# Fitting a nanobody to a CYTH domain protein

How do you cover oily side chains without stranding the charges beside them? That is the problem posed by this site on a CYTH domain-containing protein from Ktedonobacterales, where leucines and a tyrosine share a largely helical surface with aspartates, lysines and an arginine. Every structure and binding effect here is computed rather than measured in a laboratory.

Target: MIEAELKCRLTPDVRSKLNDYLGTMQWRGDVHNLDIYYDTASWELLRRAVFVRIRNQARLEFKFNEQAEQHHVHCTERTFPLTASGAAIEQINGLFASFLPAWHAASDVTTAITGNYLIELARIDNRREVYTDGLLEVSIDVVEGLGNFLEMEICCSETQEIEKALATLQRLAHDLRAEHIQVGYVELWLREHNLAAYQAGRYHL

Starting nanobody: QLQLVESGGGLVQAGGSMRLSCAASRNIERDPVGWHRQAPGKQRELVAKILYEATLYADSVKGRFTISRDNTKNTVYLQMNSLKVEDTAVYYCAATHFASGDPYWGQGTQVTVSS

A model of the two together, with the target as the first chain:
Amino acid sequence: MIEAELKCRLTPDVRSKLNDYLGTMQWRGDVHNLDIYYDTASWELLRRAVFVRIRNQARLEFKFNEQAEQHHVHCTERTFPLTASGAAIEQINGLFASFLPAWHAASDVTTAITGNYLIELARIDNRREVYTDGLLEVSIDVVEGLGNFLEMEICCSETQEIEKALATLQRLAHDLRAEHIQVGYVELWLREHNLAAYQAGRYHL
Amino acid sequence: QLQLVESGGGLVQAGGSMRLSCAASRNIERDPVGWHRQAPGKQRELVAKILYEATLYADSVKGRFTISRDNTKNTVYLQMNSLKVEDTAVYYCAATHFASGDPYWGQGTQVTVSS
Repeated sequence: MIEAELKCRLTPDVRSKLNDYLGTMQWRGDVHNLDIYYDTASWELLRRAVFVRIRNQARLEFKFNEQAEQHHVHCTERTFPLTASGAAIEQINGLFASFLPAWHAASDVTTAITGNYLIELARIDNRREVYTDGLLEVSIDVVEGLGNFLEMEICCSETQEIEKALATLQRLAHDLRAEHIQVGYVELWLREHNLAAYQAGRYHL
Repeated sequence: QLQLVESGGGLVQAGGSMRLSCAASRNIERDPVGWHRQAPGKQRELVAKILYEATLYADSVKGRFTISRDNTKNTVYLQMNSLKVEDTAVYYCAATHFASGDPYWGQGTQVTVSS
């Protein structure tokens, strides 16, 4: 499953246009995500465009891009319980080792983080409302310290559908007069709170 | 303020093809447009949806039905191939106004697939 997605700032004018439209979509729920991102002191994960977070003190998540020559937005996510053991902790160690050459395998996530000197990179506190009409998924985000955002996404079964899906999202954002944001919340947070880390990062453009 | 008129329904034998048309009274390029159907005794279900160039299909019709549109005629089509008796239903065109969220429905067209 591949997702085409577009993130925009949510101004009062955009919200007004969007609210009436959302009234015809199915509300999927409200989500509160407290994400703590981790990296080495020298930002080795950022330099590789890899993002590692602990969500809601329950799940360890990896987000990284497949390399693409075009401006397709394609992200791979891997999710594990924070209490991972057995095969799951082996997969976690394998993922970390693929991104960090000096990785030392650990028997649990907490030991992996502390024993490999991963430190808090950023903290993203997001309250999200999710709506769908089966084709389009719309998320309205209130992110502490960053403001309000709109995410729109279309799920694709094949890679050749991505360009049409992105074109659709871009036309919708244009019709809403919404400002497209080409980076994630962690990058926005770093730009405002740790410029050196932001500038060290490698983002696929 | 938007009127939607379905046409093209009727009787067809299983394995056959049929094309439904949904003519709109104004340009609907920006509006999500869907085909829905309701078989006797069942709830209305989404069959296909189009927004600009993005499309979605119900699993039961994927590979057999194709939604498309002609913006110069303000018309959305549903091409139905390899029809089955289970496809028998009243088919409705629906559009959602992109700025207001107001839903608009056509009056429906009957499709009957005989064995």

Numbering is sequential along each chain, not by an antibody scheme. Residues belong to the nanobody unless identified as the target's. Each mutant is made from, and compared with, the working design, the best so far.

## Mutant 1

If the starting design acquires p.Glu29Asp, p.Glu53Lys and p.Ala54Gln, which way does binding move?

Prediction: Downward, most likely.

These substitutions shorten an acid in CDR1, the first binding loop, and reverse a charge and add bulk in CDR2. Neither design docks convincingly, so contacts cannot explain the decline.

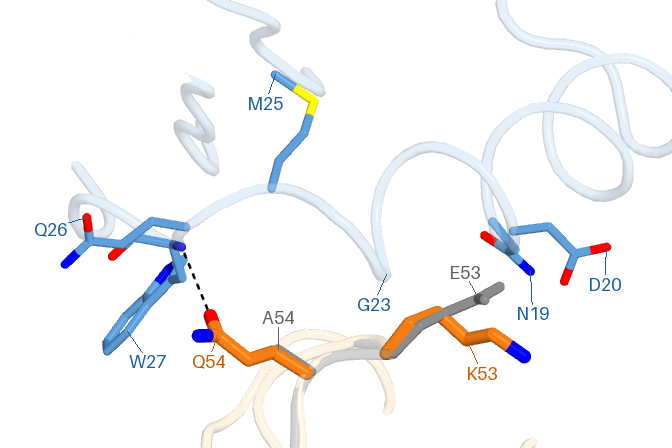
Substitutions p.Ala54Gln and p.Glu53Lys near target Asp20 and Trp27, with the old binder laid onto the new pose (old side chains gray, new orange, target blue). In every panel, a dashed line is a polar contact in that particular model; the text counts only contacts that most of the models share.

## Mutant 2

Are p.Glu53Gln and p.Leu56Trp together expected to enhance or reduce affinity?

Prediction: To reduce it.

CDR2 loses a negative charge and gains a bulky ring. The binding position remains uncertain, and the starting design stays.

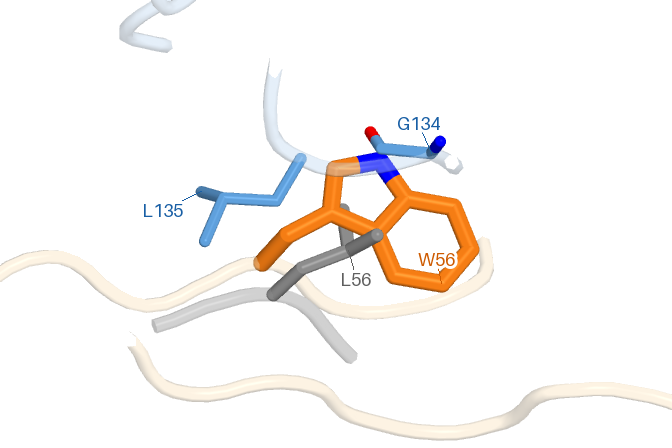
Substitution p.Leu56Trp beside target Gly134 and Leu135.

## Mutant 3

Would you expect p.Ala99Phe to loosen the nanobody's hold?

Prediction: No, it tightens it greatly.

The nanobody now has a credible placement, with Phe99 in CDR3 resting against target Lys17. The ring plausibly reaches lysine's hydrocarbon stem better than alanine's methyl can. This becomes the working design.

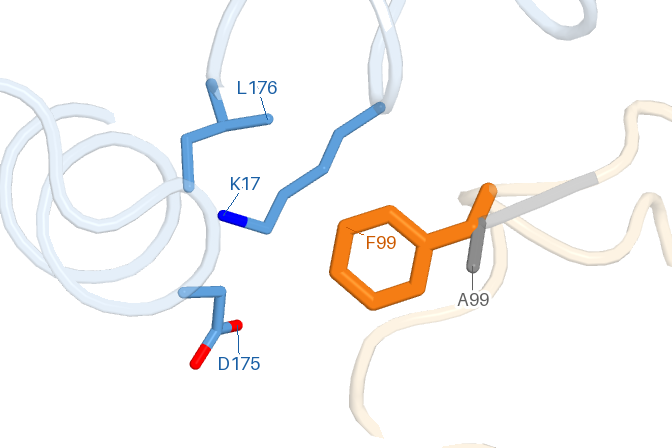
Substitution p.Ala99Phe with target Lys17, Asp175 and Leu176.

## Mutant 4

Does p.Phe99Leu disrupt association with the target?

Prediction: Yes, association weakens.

Leucine still meets target Lys17, and Arg30 gains contact with target Asp175, so the contacts offer no clear cause. Phe99 stays.

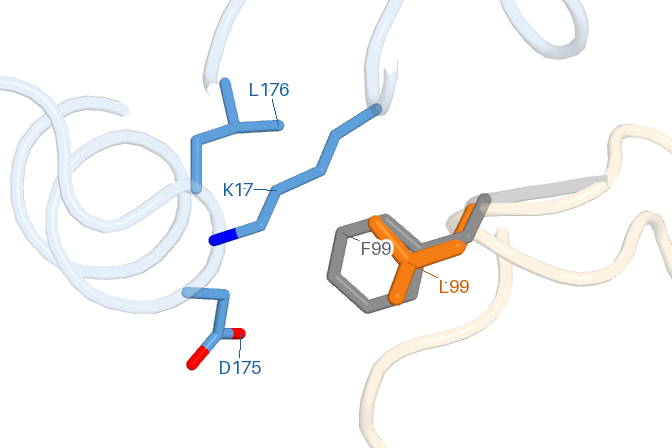
Substitution p.Phe99Leu with target Lys17, Asp175 and Leu176.

## Mutant 5

Suppose we swap in p.Leu51Gly and p.His97Asn. Is that an upgrade for binding?

Prediction: No, a large downgrade.

Leu51 in CDR2 lies against target Thr168 and Leu172, while His97 in CDR3 only grazes target Tyr21. The mutant has no reliable placement. Losing leucine's packing is a plausible cause, though neither substitution is tested alone.

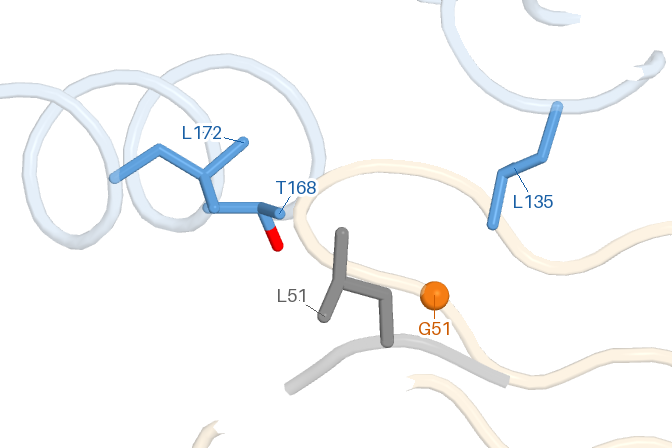
Substitution p.Leu51Gly, laid onto the earlier pose, near target Leu135, Thr168 and Leu172.

## Mutant 6

If the working design acquires p.Ala54Ser, p.Leu56Thr and p.Phe99Val, where does binding go?

Prediction: Sharply downward.

All three alter packing residues: Ala54 sits against target Leu135 and Thr168, Leu56 against target Gly134 and Leu135, and Phe99 against target Lys17. Convincing docking disappears, perhaps because too much nonpolar surface goes at once.

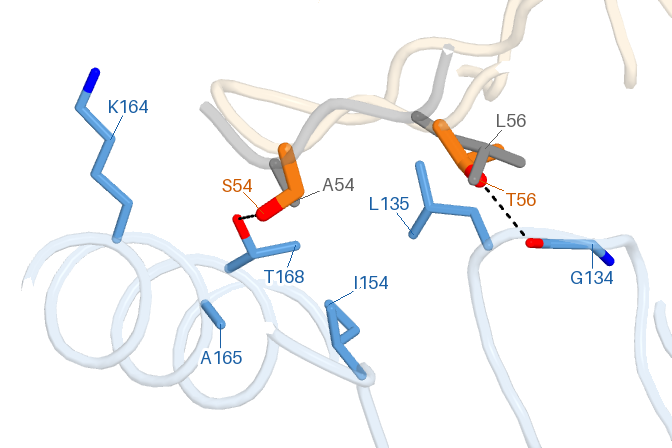
Substitutions p.Ala54Ser and p.Leu56Thr near target Gly134, Leu135 and Thr168.

## Mutant 7

Should p.Phe98Ile with p.Pro103Thr enhance or reduce affinity?

Prediction: Enhance it.

In CDR3, Phe98 contacts target Leu172 and Leu176, whereas Ile98 bridges target Tyr21 and Leu172. Position 103 makes no lasting contact either way.

Elsewhere, Phe99 picks up target Leu176, Arg30 meets target Asp175, and Glu53 gains a backbone hydrogen bond to target Thr168. Leu51 leaves target Leu172, and Lys49 loses its hydrogen bond to target Asp133's backbone. Neither substitution can claim sole credit, and both carry forward.

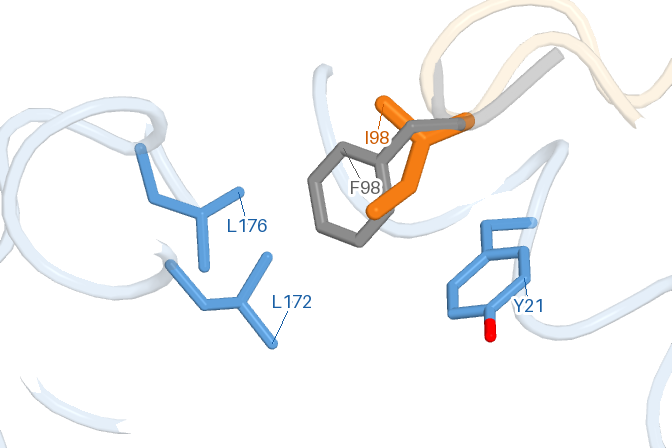
Substitution p.Phe98Ile among target Tyr21, Leu172 and Leu176.

## Mutant 8

Would p.Tyr52Phe loosen the hold?

Prediction: Yes, it loosens.

Tyr52 in CDR2 lies across target Thr168, Arg171 and Leu172 and hydrogen-bonds to target Asp175. Phenylalanine lacks the hydroxyl, losing that bond and the leucine contact. Gains at Lys49 and Thr96 apparently do not compensate.

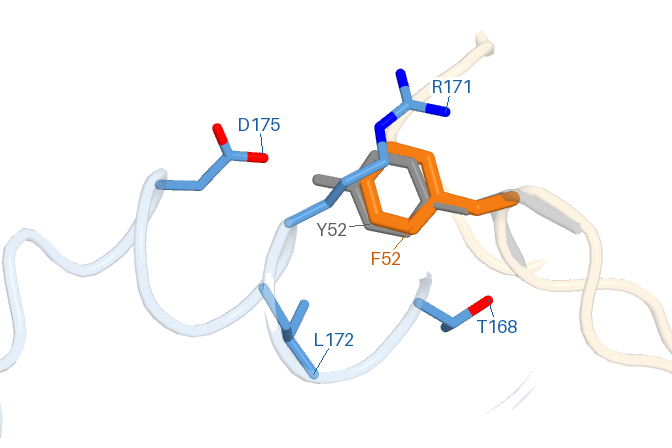
Substitution p.Tyr52Phe with target Thr168, Arg171, Leu172 and Asp175.

## Mutant 9

Do p.Glu29Met and p.Phe99His disrupt association?

Prediction: Yes, association suffers.

Uncharged methionine cannot keep Glu29's salt bridge to target Arg171. The smaller, more polar His99 retains target Lys17 but loses phenylalanine's contacts with target Asp175 and Leu176. Either loss could matter.

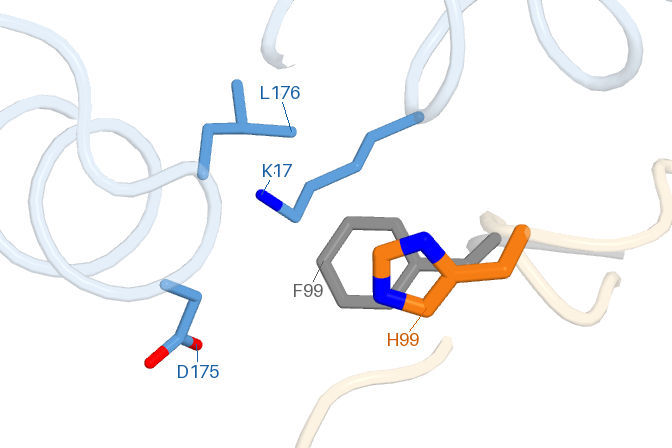
Substitution p.Phe99His near target Lys17, Asp175 and Leu176.

## Mutant 10

Would swapping in p.Tyr52Ile and p.Thr96Ser be an upgrade?

Prediction: No, a major downgrade.

Ile52 keeps tyrosine's packing partners but cannot hydrogen-bond to target Asp175, again suggesting that this bond matters. Other changes may contribute: Ser96 loses threonine's faint contact with target Thr24, and Arg30 ends up near the likewise positive target Arg171.

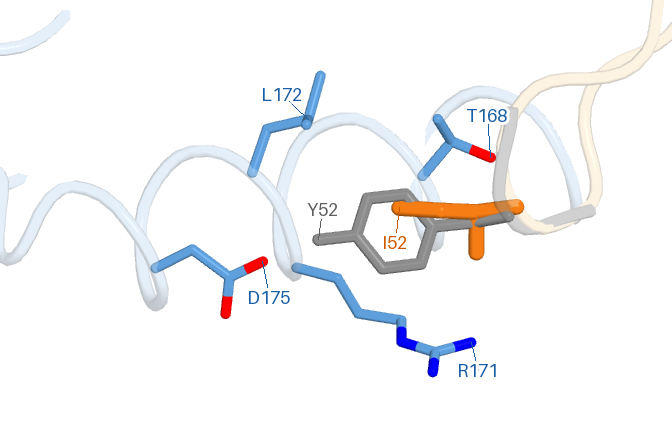
Substitution p.Tyr52Ile with target Thr168, Arg171, Leu172 and Asp175.

## Mutant 11

If the working design acquires p.Thr96Ile, which way does binding move?

Prediction: Probably nowhere; it stays about flat.

Where Thr96 in CDR3 merely brushes target Thr24, isoleucine settles against target Tyr21 and Thr24. The extra contact brings no clear predicted benefit, so threonine stays.

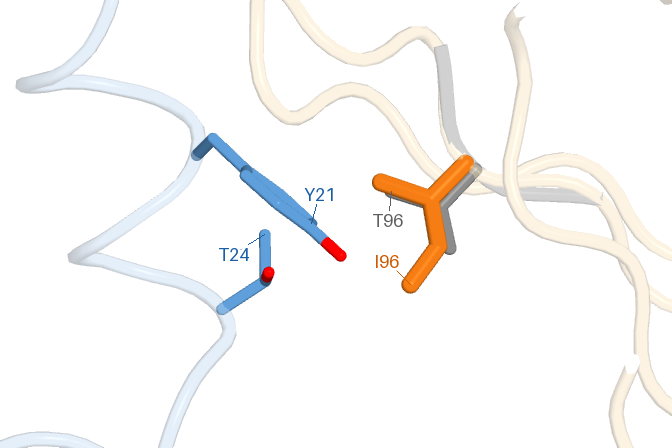
Substitution p.Thr96Ile beside target Tyr21 and Thr24.

## Mutant 12

Are p.Leu51Ile, p.Thr96His and p.Ile98His expected to enhance or reduce affinity?

Prediction: To reduce it severely.

The substitutions change the branching beside target Thr168, add a ring near target Thr24, and replace the hydrocarbon against target Tyr21 and Leu172. No dependable pose remains. Polar His98 may suit that oily patch poorly, but its effect is not isolated.

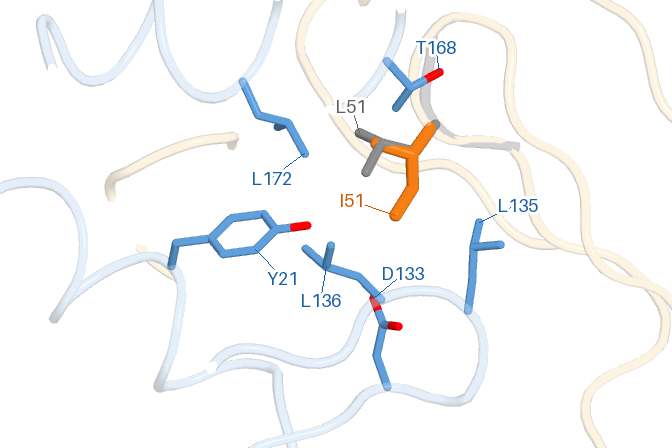
Substitution p.Leu51Ile near target Tyr21, Leu135, Thr168 and Leu172.

## Mutant 13

Would you expect p.Ala54Ser to loosen the hold?

Prediction: No, it is essentially unchanged.

Serine fits against target Leu135 and Thr168 as alanine does, and a hydrogen bond to that threonine persists. This suggests serine alone does not explain mutant 6. Ala54 stays.

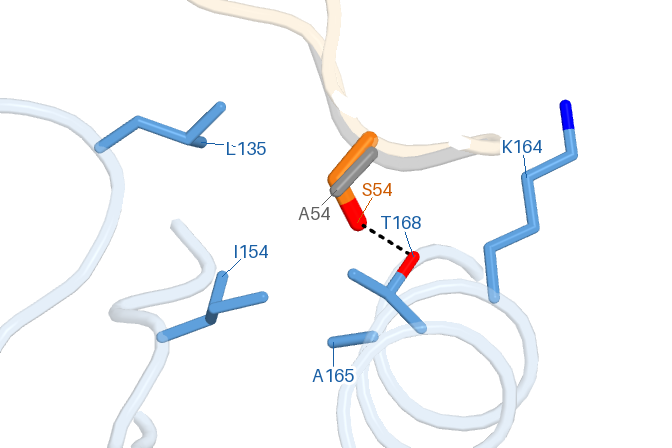
Substitution p.Ala54Ser near target Leu135, Ile154 and Thr168.

## Mutant 14

Does p.Ala54His disrupt association?

Prediction: Yes, severely.

Alanine nestles against target Leu135 and Thr168, with a backbone hydrogen bond to the latter. With histidine, the nanobody cannot be placed reliably, probably because the ring is too large for such a close approach.

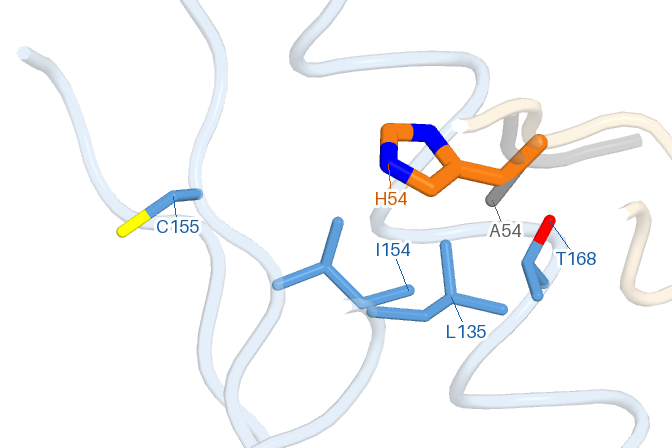
Substitution p.Ala54His near target Leu135, Ile154, Cys155 and Thr168.

## Mutant 15

Suppose we introduce p.Ala54Val and p.Gly101Leu. Is that an upgrade?

Prediction: No, a steep downgrade.

Val54 trades target Leu135 for target Lys164. In CDR3, Gly101 skims target Asp20 and Thr24, whereas Leu101 reaches target Lys17, Leu18 and Leu176. The nanobody shifts, gaining contacts through Leu46 and Lys49 but losing CDR1 contacts with target Tyr21, Arg171 and Asp175. Added bulk at either position may force the move.

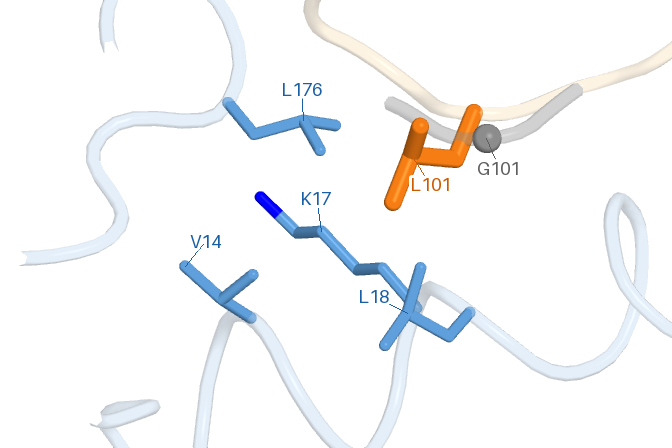
Substitution p.Gly101Leu near target Lys17, Leu18 and Leu176, with the old binder laid onto the new pose.

## Mutant 16

If the working design acquires p.Glu29Asp, p.Pro32Thr and p.Phe99Leu, where does binding go?

Prediction: Upward, most likely.

In CDR1, Thr32 replaces proline's packing against target Tyr21 with a hydrogen bond. Lys49 regains its bond to target Asp133's backbone, and Thr96 settles onto target Thr24. Meanwhile, Asp29 loses the salt bridge to target Arg171, and Leu99 only skims phenylalanine's former partners and target Asp20.

The gains apparently outweigh the losses, although p.Phe99Leu alone is unfavorable in mutant 4's background. All three carry forward, their separate contributions unresolved.

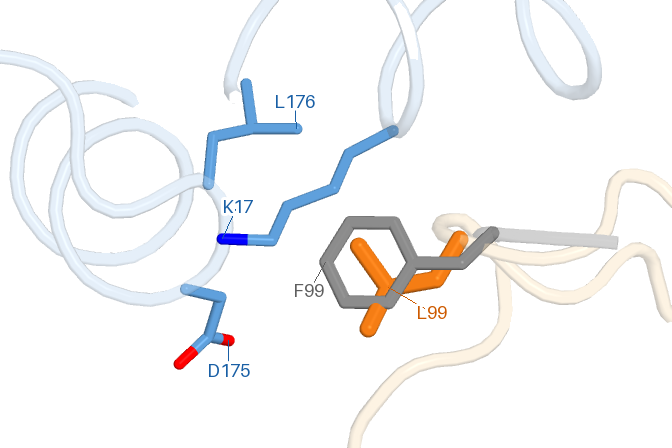
Substitution p.Phe99Leu beside target Lys17, Asp175 and Leu176.

## Mutant 17

Should p.Arg30Lys, p.Tyr52Ala and p.Leu99His enhance or reduce affinity?

Prediction: Reduce it greatly.

All three original residues meet target Asp175: Arg30 through a salt bridge, Tyr52 through a hydrogen bond, and Leu99 only lightly. The mutant has no trustworthy pose. Removing tyrosine's ring and hydroxyl is a likely contributor, given mutants 8 and 10.

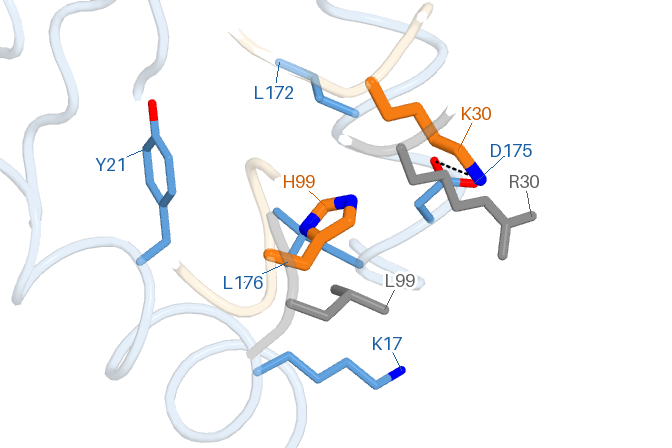
Substitutions p.Leu99His and p.Arg30Lys near target Lys17, Asp175 and Leu176.

## Mutant 18

Would p.Thr32Ala loosen the hold?

Prediction: No, it stays about the same.

Alanine gives up the hydrogen bond to target Tyr21 for a glancing contact, and Lys49 loses its bond to target Asp133's backbone. Neither bond therefore seems essential, or enough to explain mutant 16. Thr32 stays.

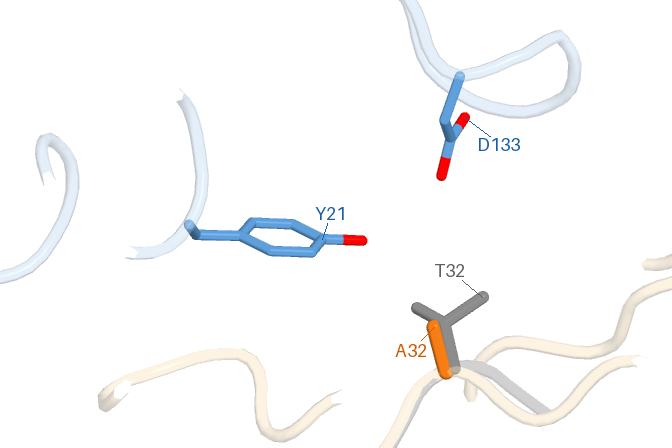
Substitution p.Thr32Ala near target Tyr21 and Asp133.

## What this target wants

The best design is mutant 16, which differs from the start by p.Glu29Asp, p.Pro32Thr, p.Phe98Ile, p.Ala99Leu and p.Pro103Thr. Its predicted binding is far better than the starting design's, with moderate confidence in the modelled interface.

Final nanobody: QLQLVESGGGLVQAGGSMRLSCAASRNIDRDTVGWHRQAPGKQRELVAKILYEATLYADSVKGRFTISRDNTKNTVYLQMNSLKVEDTAVYYCAATHILSGDTYWGQGTQVTVSS

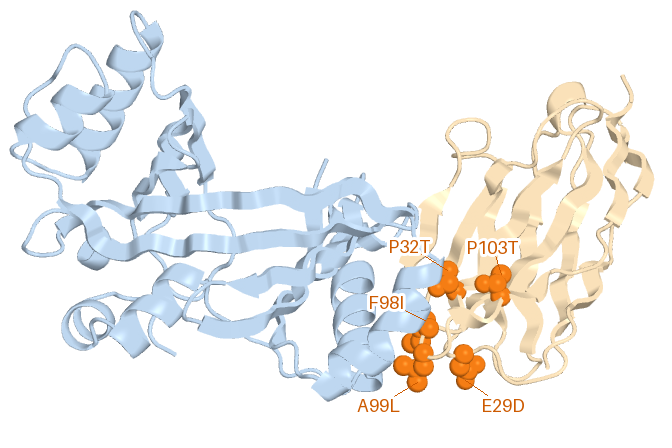
The final complex, with the target pale blue, the nanobody pale orange and side chains that differ from the start as orange spheres.

The predictions favor a closely fitting CDR2. Tyrosine suits position 52, where it both covers target Thr168, Arg171 and Leu172 and bonds to target Asp175. Position 54 needs a small side chain, alanine or serine. Leu51 and Leu56 supply nonpolar packing, while Arg30 and Lys49 pair with target Asp175 and Asp133, respectively, although none of these four is tested alone.

In CDR3, the predictions favor hydrophobic side chains: isoleucine at 98 against target Tyr21 and Leu172, and phenylalanine at 99 near target Lys17, or leucine in the final combination. Positions 32 and 96 are more forgiving, accepting alanine and isoleucine, respectively.

They argue against bulk at 54, against removing Tyr52's hydroxyl and, less directly, against glycine at 51 or histidine at 98 or 99.